# Antibody substitutions against bacterial thymidylate kinase

Target, thymidylate kinase: MVFVFEGIDGTGKTTLSKMVFSYYSSLFPGRVFWFSEPSETGLGKKLRDILKYSDFNLNIFEQVLLFDADRSYFVRNVLLPVMREDNIVIVDRSFISTYAYQILNVEDESLRRLLIDVTEFSTNGVFFDVVLFFDCEVEISLGRRKEKDNFESQGFDFLNRVRENYKQFLLSGHRKIGRVVNIDASKSLEEVYEGVIKVFREFVGDVG

Starting antibody Fv, numbered sequentially along each chain: VH: EVQLQQSGPELVKPGASVKMSCKASGYTFGMFRIHWVKQKPGQGLEWIGYIEPGLGSTKYNEKFKGKATLTSDKSSSTAYMELSSLTSEDSAVYYCARGYTMRYWGQGTLVTVSA VL: DIVMTQSPATLSVTPGDRVSLSCRASQSIVKQLHWYRQKSHESPRLLIKYAYALESGIPSRFSGSGSGSDFTLSINSVEPEDVGVYYCQNNQTYPLTFGSGTKLEIK

This is the structural model for those sequences.
Amino acid sequence: MVFVFEGIDGTGKTTLSKMVFSYYSSLFPGRVFWFSEPSETGLGKKLRDILKYSDFNLNIFEQVLLFDADRSYFVRNVLLPVMREDNIVIVDRSFISTYAYQILNVEDESLRRLLIDVTEFSTNGVFFDVVLFFDCEVEISLGRRKEKDNFESQGFDFLNRVRENYKQFLLSGHRKIGRVVNIDASKSLEEVYEGVIKVFREFVGDVG
Amino acid sequence: EVQLQQSGPELVKPGASVKMSCKASGYTFGMFRIHWVKQKPGQGLEWIGYIEPGLGSTKYNEKFKGKATLTSDKSSSTAYMELSSLTSEDSAVYYCARGYTMRYWGQGTLVTVSA
Amino acid sequence: DIVMTQSPATLSVTPGDRVSLSCRASQSIVKQLHWYRQKSHESPRLLIKYAYALESGIPSRFSGSGSGSDFTLSINSVEPEDVGVYYCQNNQTYPLTFGSGTKLEIK
Repeated sequence: MVFVFEGIDGTGKTTLSKMVFSYYSSLFPGRVFWFSEPSETGLGKKLRDILKYSDFNLNIFEQVLLFDADRSYFVRNVLLPVMREDNIVIVDRSFISTYAYQILNVEDESLRRLLIDVTEFSTNGVFFDVVLFFDCEVEISLGRRKEKDNFESQGFDFLNRVRENYKQFLLSGHRKIGRVVNIDASKSLEEVYEGVIKVFREFVGDVG
Repeated sequence: EVQLQQSGPELVKPGASVKMSCKASGYTFGMFRIHWVKQKPGQGLEWIGYIEPGLGSTKYNEKFKGKATLTSDKSSSTAYMELSSLTSEDSAVYYCARGYTMRYWGQGTLVTVSA
Repeated sequence: DIVMTQSPATLSVTPGDRVSLSCRASQSIVKQLHWYRQKSHESPRLLIKYAYALESGIPSRFSGSGSGSDFTLSINSVEPEDVGVYYCQNNQTYPLTFGSGTKLEIK
């Protein structure tokens, strides 16, 4: 079972994904996996530096190609080998982020379709049982963040557009996504955590 | 290999109760819900409810409240369904199935209610 | 309760035919629809989950489509082993509900 955590930074997404990972790892030792994108592979680490922290003025096309290259490598070598029904796989960001941050901002229809096709291929063989979308007002998320990368530093208007892109994409559905759950990230960490655990309980029991 | 092994056929009289079993193997029993499904001869499928074996929590189709009782025993990795106050309408094959998508099914338990 | 309506009730085909089975929900279930096949004297078998996703071990001649309230299961070249009753299932809300089934037969 694969659970994907999506949303802009400052929503508690990464912290909560790790809390849930720790909880279920205690219940089902050796059957719970946590990953993030850009990946922690050797390739992914280099691409993360280029994409998030470099001075290169990458356009949307270049950004998508680099994210998808890392994703294709990560999916083939790391994700697919552990994708089993009785494994709990938690992924902090996936191809939905590329739609929200890049693809849905492309106005040219022909270019957008090309990028969609490439991105779809980068996750060949993948199915996400649940996408948890962590949503709150951008003002709240900005107030929580201590560190910014190239994408999060683009200001309020950009991040609000990304938030709306997430909503648009997830509302329309996708063939690689089973269930979408909206998480109100404006609540306290404890409240949001309890809500996330309730979602997991639909798919995974509490004791082994 | 995941398997759900159900108890054998039951021939019972009207007004009696019957308790059938679904023994799970090949996975951690508490990890997944066990669903129960009714199929009358030559007819379709009807969802009865589920049990969460770890905590014993249940959810029932309203039509089966008071008729069906779902329980489980973690030590034997077995889920149970008891049907009470049997009538001819309860004559059916009863399946157990595992998981949110009901990927694994038992072979079914035939219950025949006959005077 | 969400009512699942399947058509046709029976479909008689020749091996190699392309066929489509229809399933309609009484209200939107988005993509929370599963397809099962039940062969004679057997338990149901999951074929397609979430309207589109082919279950592991199911031949690629099977496919699913649709969203909202109208769904289709397609077999692009029917084989004799595909005989059975096909059920769609609402997975959006409880109680979980099944369609009445479409019986697929070989002429």

All structures and binding effects described here were predicted by computation, not measured.

## The CDR-H1, CDR-H2 and CDR-L2 contacts

The first candidate was heavy-chain G54V + light-chain Y50S. Gly54 grazed target Val207, while Tyr50 packed against target Phe127 and Gly178. Predicted affinity fell sharply relative to the starting design, the initial incumbent. No reliable pose emerged. Serine probably could not replace the ring's packing, though valine may also have crowded the target.

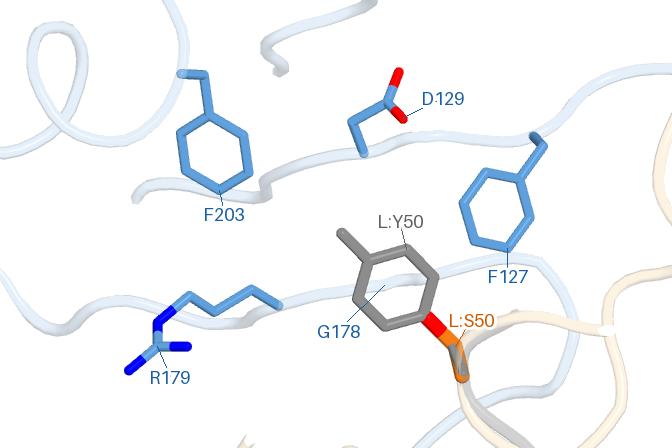
Light-chain Y50S overlaid on the earlier pose near target Phe127 and Gly178, with the old side chain gray, the new one orange and the target blue. Here and below, any dashes link polar atoms that lie close in one sampled model; the text follows the consensus of the predictions, so the two can differ.

Heavy-chain M31F + light-chain A53F came next. Met31 lay against target Phe28, Asp86, Ile88 and Val204, and Ala53 against target Phe127. The pair was expected to hurt badly. The complex could not be placed with confidence, perhaps because rigid rings did not fit where a flexible chain and a methyl group had.

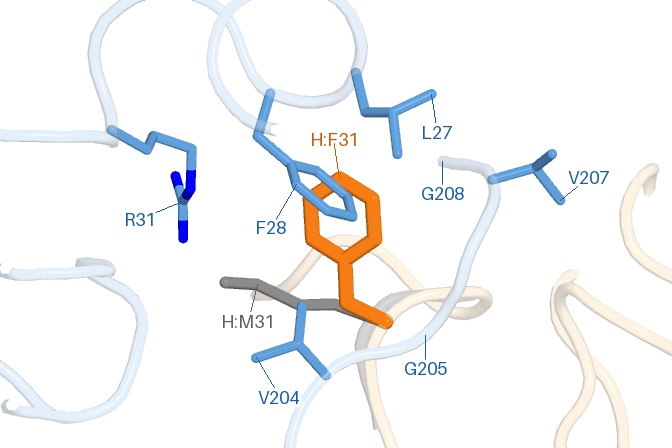
Heavy-chain M31F overlaid on the earlier pose near target Phe28 and Val204.

## Around Glu85 and CDR-L2

In heavy-chain R103H + Y104R, the original Arg103 formed a salt bridge with target Glu85, which Tyr104 only brushed. Predicted affinity was lower. His103 scarcely reached Glu85 and Arg104 took over the bridge, but heavy-chain Met31 and Phe32 lost some packing. Relocating the charge apparently did not preserve the fit.

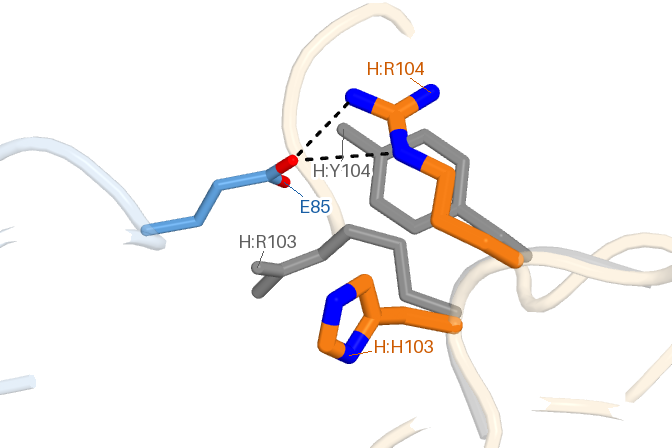
Heavy-chain R103H + Y104R beside target Glu85.

Heavy-chain G30Y + F32I + R103Y was combined with light-chain Y52A. Gly30 skimmed target residues 205–207, Phe32 packed on target Met1, Glu85 and Asp86, Arg103 paired with Glu85, and Tyr52 rested on target Arg175. This candidate greatly underperformed in silico. With the pose uncertain, lost packing, lost charge and added bulk all remained possible causes.

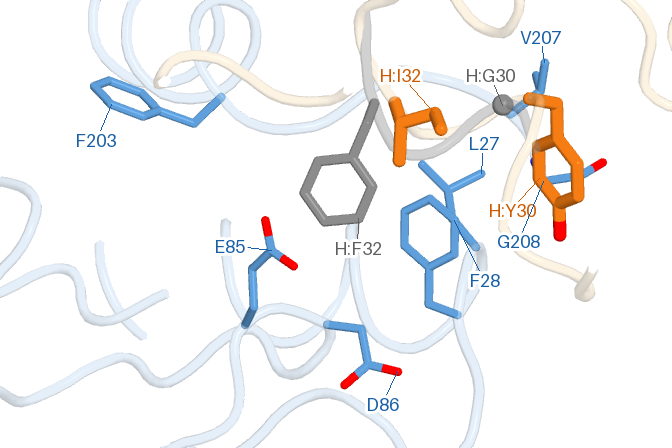
Heavy-chain F32I + G30Y overlaid on the earlier pose near target Phe28, Glu85 and Asp86.

Heavy-chain Y104D + light-chain K49R altered the tyrosine bordering target Glu85 and a framework lysine lying on target Phe127. The combination was predicted to weaken binding greatly and gave no dependable pose. Aspartate may have repelled Glu85, although the bulkier arginine could have contributed.

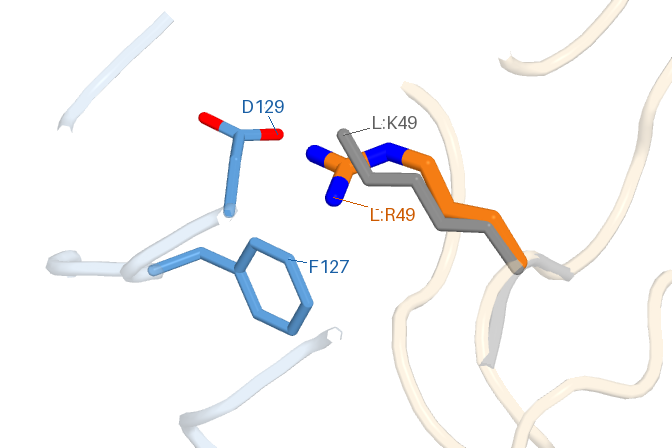
Light-chain K49R overlaid on the earlier pose near target Phe127 and Asp129.

Heavy-chain Y104T + light-chain Y52R replaced the tyrosines next to target Glu85 and Arg175, respectively. Predicted affinity fell steeply. The binding geometry was unresolved, but placing one arginine beside another plausibly caused repulsion.

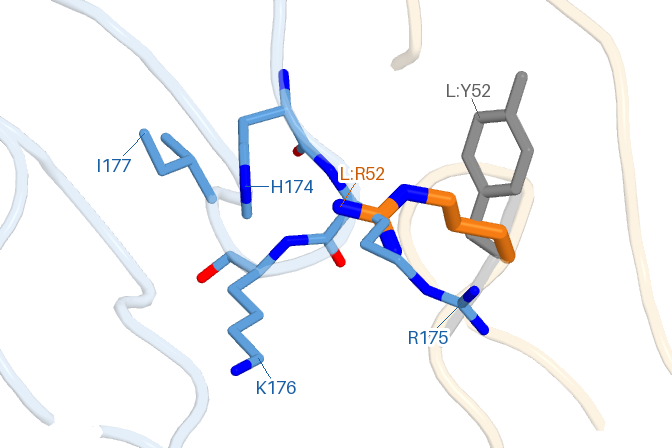
Light-chain Y52R overlaid on the earlier pose near target Arg175 and Lys176.

## CDR-H1 and CDR-H3

Heavy-chain T28P + light-chain L96R changed a threonine touching target Phe28 and a leucine with no persistent target contact. Predicted affinity rose, and this candidate became the incumbent. Pro28 packed on target Phe28 and Arg31, while Arg96 stayed out of contact. New salt bridges joined heavy-chain Arg98 to target Asp86 and light-chain Lys49 to target Asp129, though heavy-chain Met31 and Phe32 shed some packing. Proline may have steadied the loop, but neither substitution was tested alone.

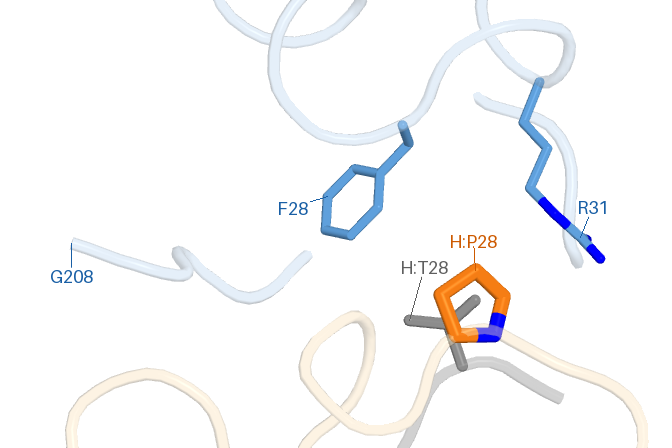
Heavy-chain T28P beside target Phe28 and Arg31.

Heavy-chain P28V + Y100K replaced that proline and a tyrosine that hydrogen-bonded to target Arg179 and packed on target Glu202 and Phe203. Predicted affinity was far lower, with no credible pose. Lysine lacked the ring and may have been repelled by Arg179.

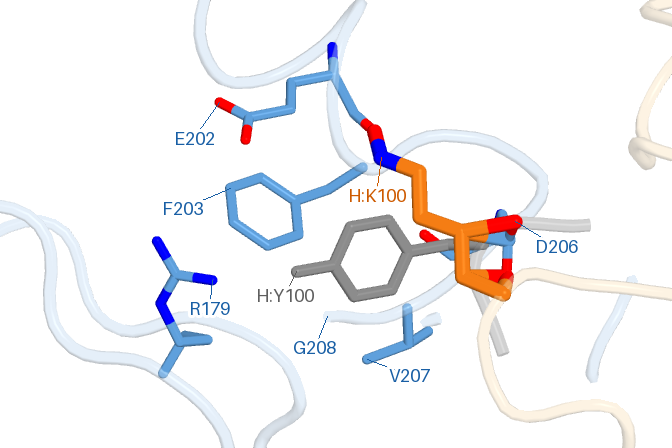
Heavy-chain Y100K near target Arg179, Glu202 and Phe203.

Heavy-chain G30D + E52D + Y100E + Y104R revisited Tyr100, along with Gly30 near target Asp206, Glu52 paired with target Arg201, and Tyr104 near Glu85. The set was expected to hurt severely. No trustworthy complex resulted. Position 100 had now fared poorly with either charge, hinting that the ring mattered, although other substitutions clouded both comparisons.

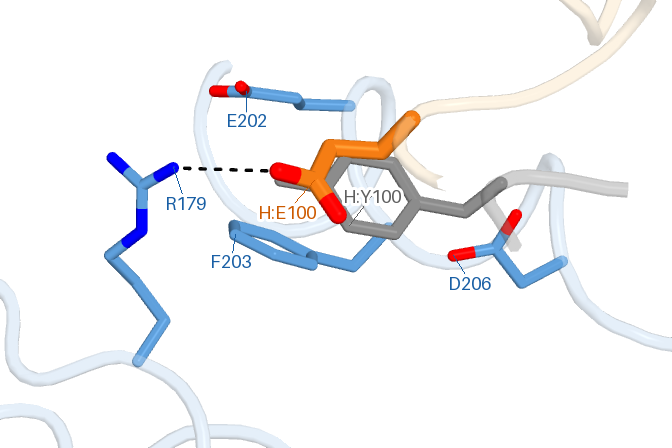
Heavy-chain Y100E near target Arg179, Glu202 and Phe203.

Heavy-chain R98Y + light-chain Y50W changed the arginine bridging target Glu85 and Asp86 and the tyrosine on target Phe127 and Gly178. The candidate underperformed in silico by a wide margin. Trp50 kept its partners and reached target Asp129, but Tyr98 made no lasting contact. Heavy-chain Arg103 shifted from Glu85 to Asp86, and light-chain Gln32 lost its hydrogen bond to Gly178. These polar losses probably outweighed the extra packing.

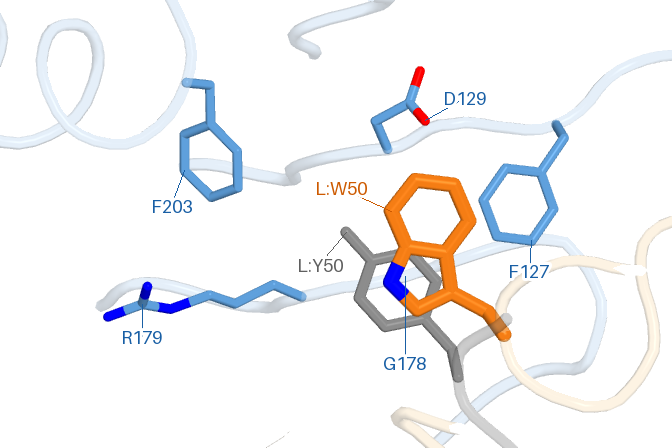
Light-chain Y50W beside target Phe127, Asp129 and Gly178.

In heavy-chain G30T + light-chain T93E, Gly30 had only skirted target Phe28, Gly205 and Asp206, and Thr93 had no stable partner. The pair was predicted to strengthen binding and was carried forward. Thr30 packed on target Val207, and heavy-chain Met31 and Phe32 regained Asp86 and Glu85, respectively, although Arg98 released Asp86. A small side chain may have filled a gap, but an indirect effect of Glu93, which made no steady contact, could not be excluded.

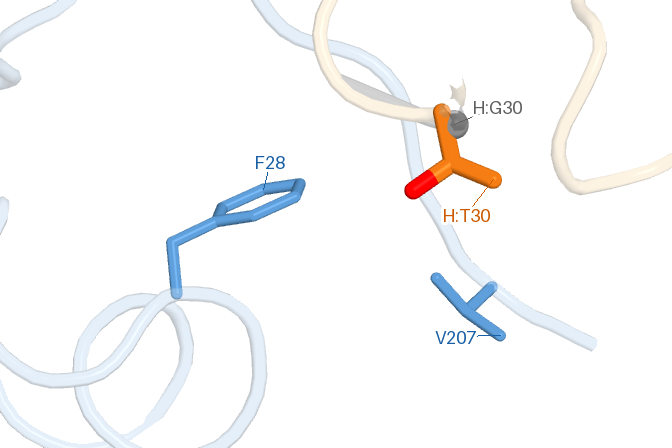
Heavy-chain G30T near target Phe28 and Val207.

## The target's C-terminal segment and Arg175

Heavy-chain P28V + Y100F replaced the proline on target Phe28 and Arg31 and removed the hydroxyl bonded to target Arg179. Predicted affinity was essentially unchanged, so the incumbent stayed. Val28 kept both contacts, and Phe100 packed on Arg179, Glu202 and Phe203. The ring thus seemed more important than its hydroxyl, and lysine became the likelier culprit in P28V + Y100K.

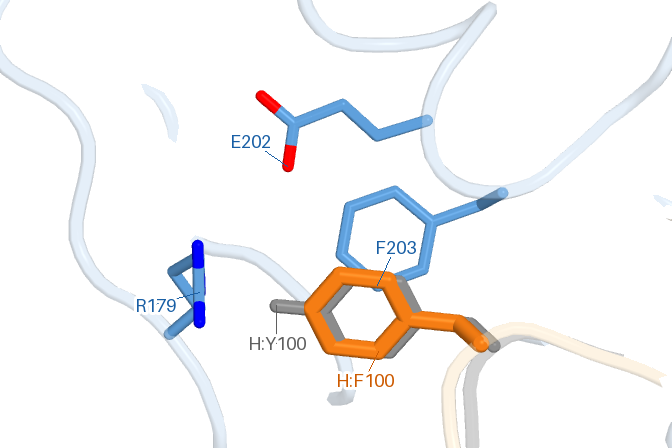
Heavy-chain Y100F beside target Arg179, Glu202 and Phe203.

Heavy-chain R33G + Y100F paired the same ring substitution with removal of an arginine that hydrogen-bonded to the target's Arg201 backbone and packed on Glu202. Predicted affinity fell substantially. Gly33 held no target contact, and Phe100 lost Glu202. Since Y100F had just been tolerated, the missing side chain at 33 was the probable cause.

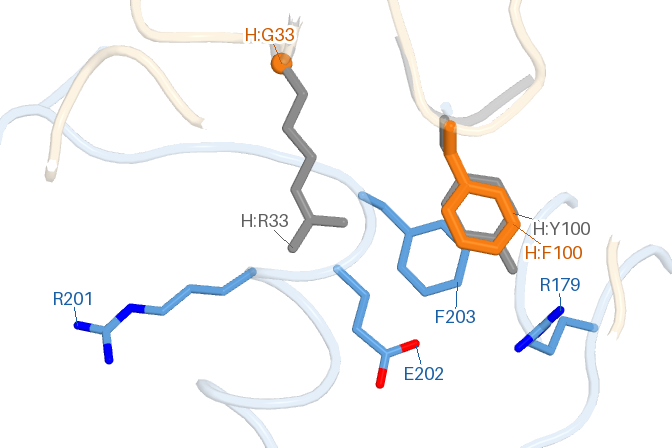
Heavy-chain R33G + Y100F near target Arg179, Arg201 and Glu202.

Heavy-chain T30M + E52W + G54K + R98F changed Thr30 on target Val207, Glu52 now just touching target Arg201, Gly54 alongside target residues 206–208, and Arg98 paired with target Glu85. Predicted affinity was much lower, and the pose was indeterminate. Crowding of the target's tail or loss of the salt bridge could have been responsible.

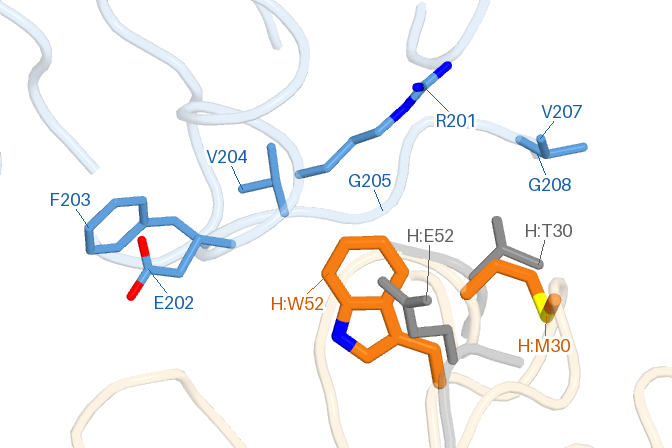
Heavy-chain E52W + T30M near target Arg201 and Val207.

Heavy-chain R33K + Y100F again changed the residues holding target Arg201, Glu202 and Arg179. This candidate roughly matched the incumbent in silico and was not adopted. Lys33 hydrogen-bonded to the backbones of Arg201 and Glu202, and Phe100 kept all three partners. Differing from R33G + Y100F only at position 33, it suggested that a long, positive hydrogen-bond donor was valuable there.

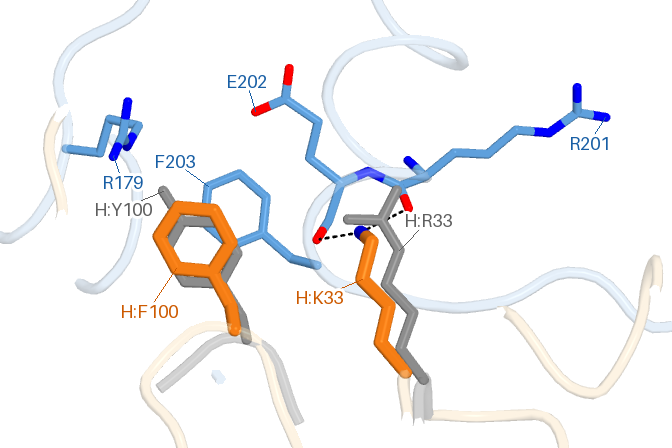
Heavy-chain R33K + Y100F near target Arg179, Arg201 and Glu202.

Heavy-chain L55K + light-chain Y52N replaced a leucine on target Asp206 and Val207 and a tyrosine that no longer held target Arg175. Predicted affinity barely moved, leaving the incumbent in place. Lys55 made a backbone hydrogen bond with Asp206, and Asn52 packed on Arg175. Those gains may have been offset as heavy-chain Glu52 approached the like-charged Asp206 and light-chain Lys49 lost Asp129.

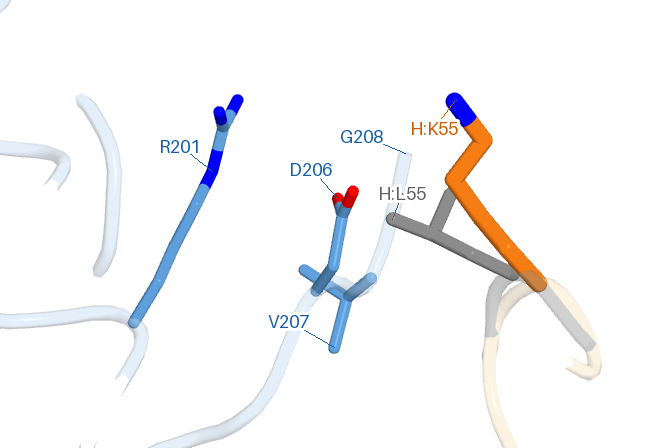
Heavy-chain L55K near target Asp206, Val207 and Gly208.

Heavy-chain R33K was then joined with light-chain Y52N + E55M + N91S. Arg33 engaged target Arg201 and Glu202, while the three light-chain residues lacked steady contacts. Predicted affinity was higher, making this the incumbent. Lys33 bonded to both backbones and formed a salt bridge with Glu202. Asn52 hydrogen-bonded to the target's Arg175 backbone, Ser91 grazed target Arg179, and Met55 had no lasting partner. The new polar contacts plausibly helped, but R33K and Y52N had each appeared in neutral candidates, so no single substitution could be credited.

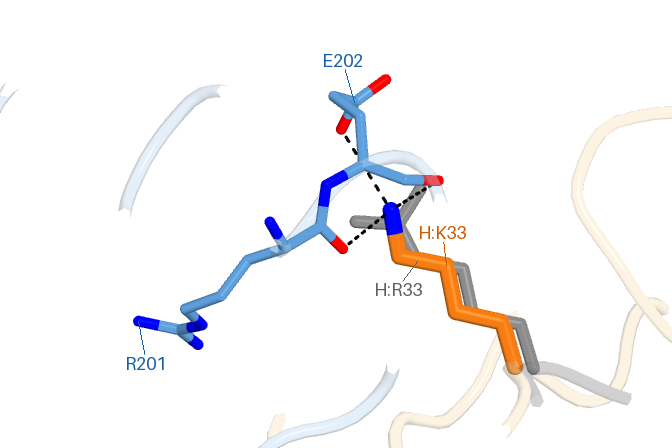
Heavy-chain R33K beside target Arg201 and Glu202.

## The whole interface

The best design carried heavy-chain T28P + G30T + R33K and light-chain Y52N + E55M + N91S + T93E + L96R. Its predicted affinity was far higher than the starting design's, and its interface was modelled with confidence.

Final sequence: VH: EVQLQQSGPELVKPGASVKMSCKASGYPFTMFKIHWVKQKPGQGLEWIGYIEPGLGSTKYNEKFKGKATLTSDKSSSTAYMELSSLTSEDSAVYYCARGYTMRYWGQGTLVTVSA VL: DIVMTQSPATLSVTPGDRVSLSCRASQSIVKQLHWYRQKSHESPRLLIKYANALMSGIPSRFSGSGSGSDFTLSINSVEPEDVGVYYCQNSQEYPRTFGSGTKLEIK

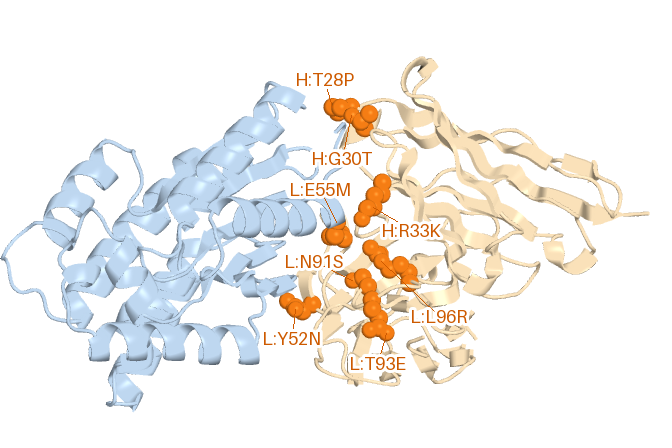
The final complex, with the target pale blue, the binder pale orange and the substituted side chains as orange spheres.

On the heavy chain, the predictions favored lysine or arginine at 33 against target Arg201 and Glu202, and an aromatic ring at 100 against target Arg179, Glu202 and Phe203. Compact residues suited positions 28 and 30, flanking target Phe28 and Val207, with Met31 and Phe32 packing near target Asp86. Arg103 was best kept facing target Glu85, and so apparently was Arg98, although its salt bridge was not evident in the final model.

On the light chain, they favored retaining Lys49, Tyr50 and Ala53 around target Phe127, with Lys49 reaching Asp129. Polar side chains at 31, 32 and 52 hydrogen-bonded to the backbone of the target's 174–178 loop.

The clearest thing to avoid was glycine at heavy-chain 33. Charge at heavy-chain 100, bulk at heavy-chain 30, 31 or 54, replacement of heavy-chain Tyr104, and arginine facing target Arg175 also accompanied lower predicted affinity, though always alongside other substitutions.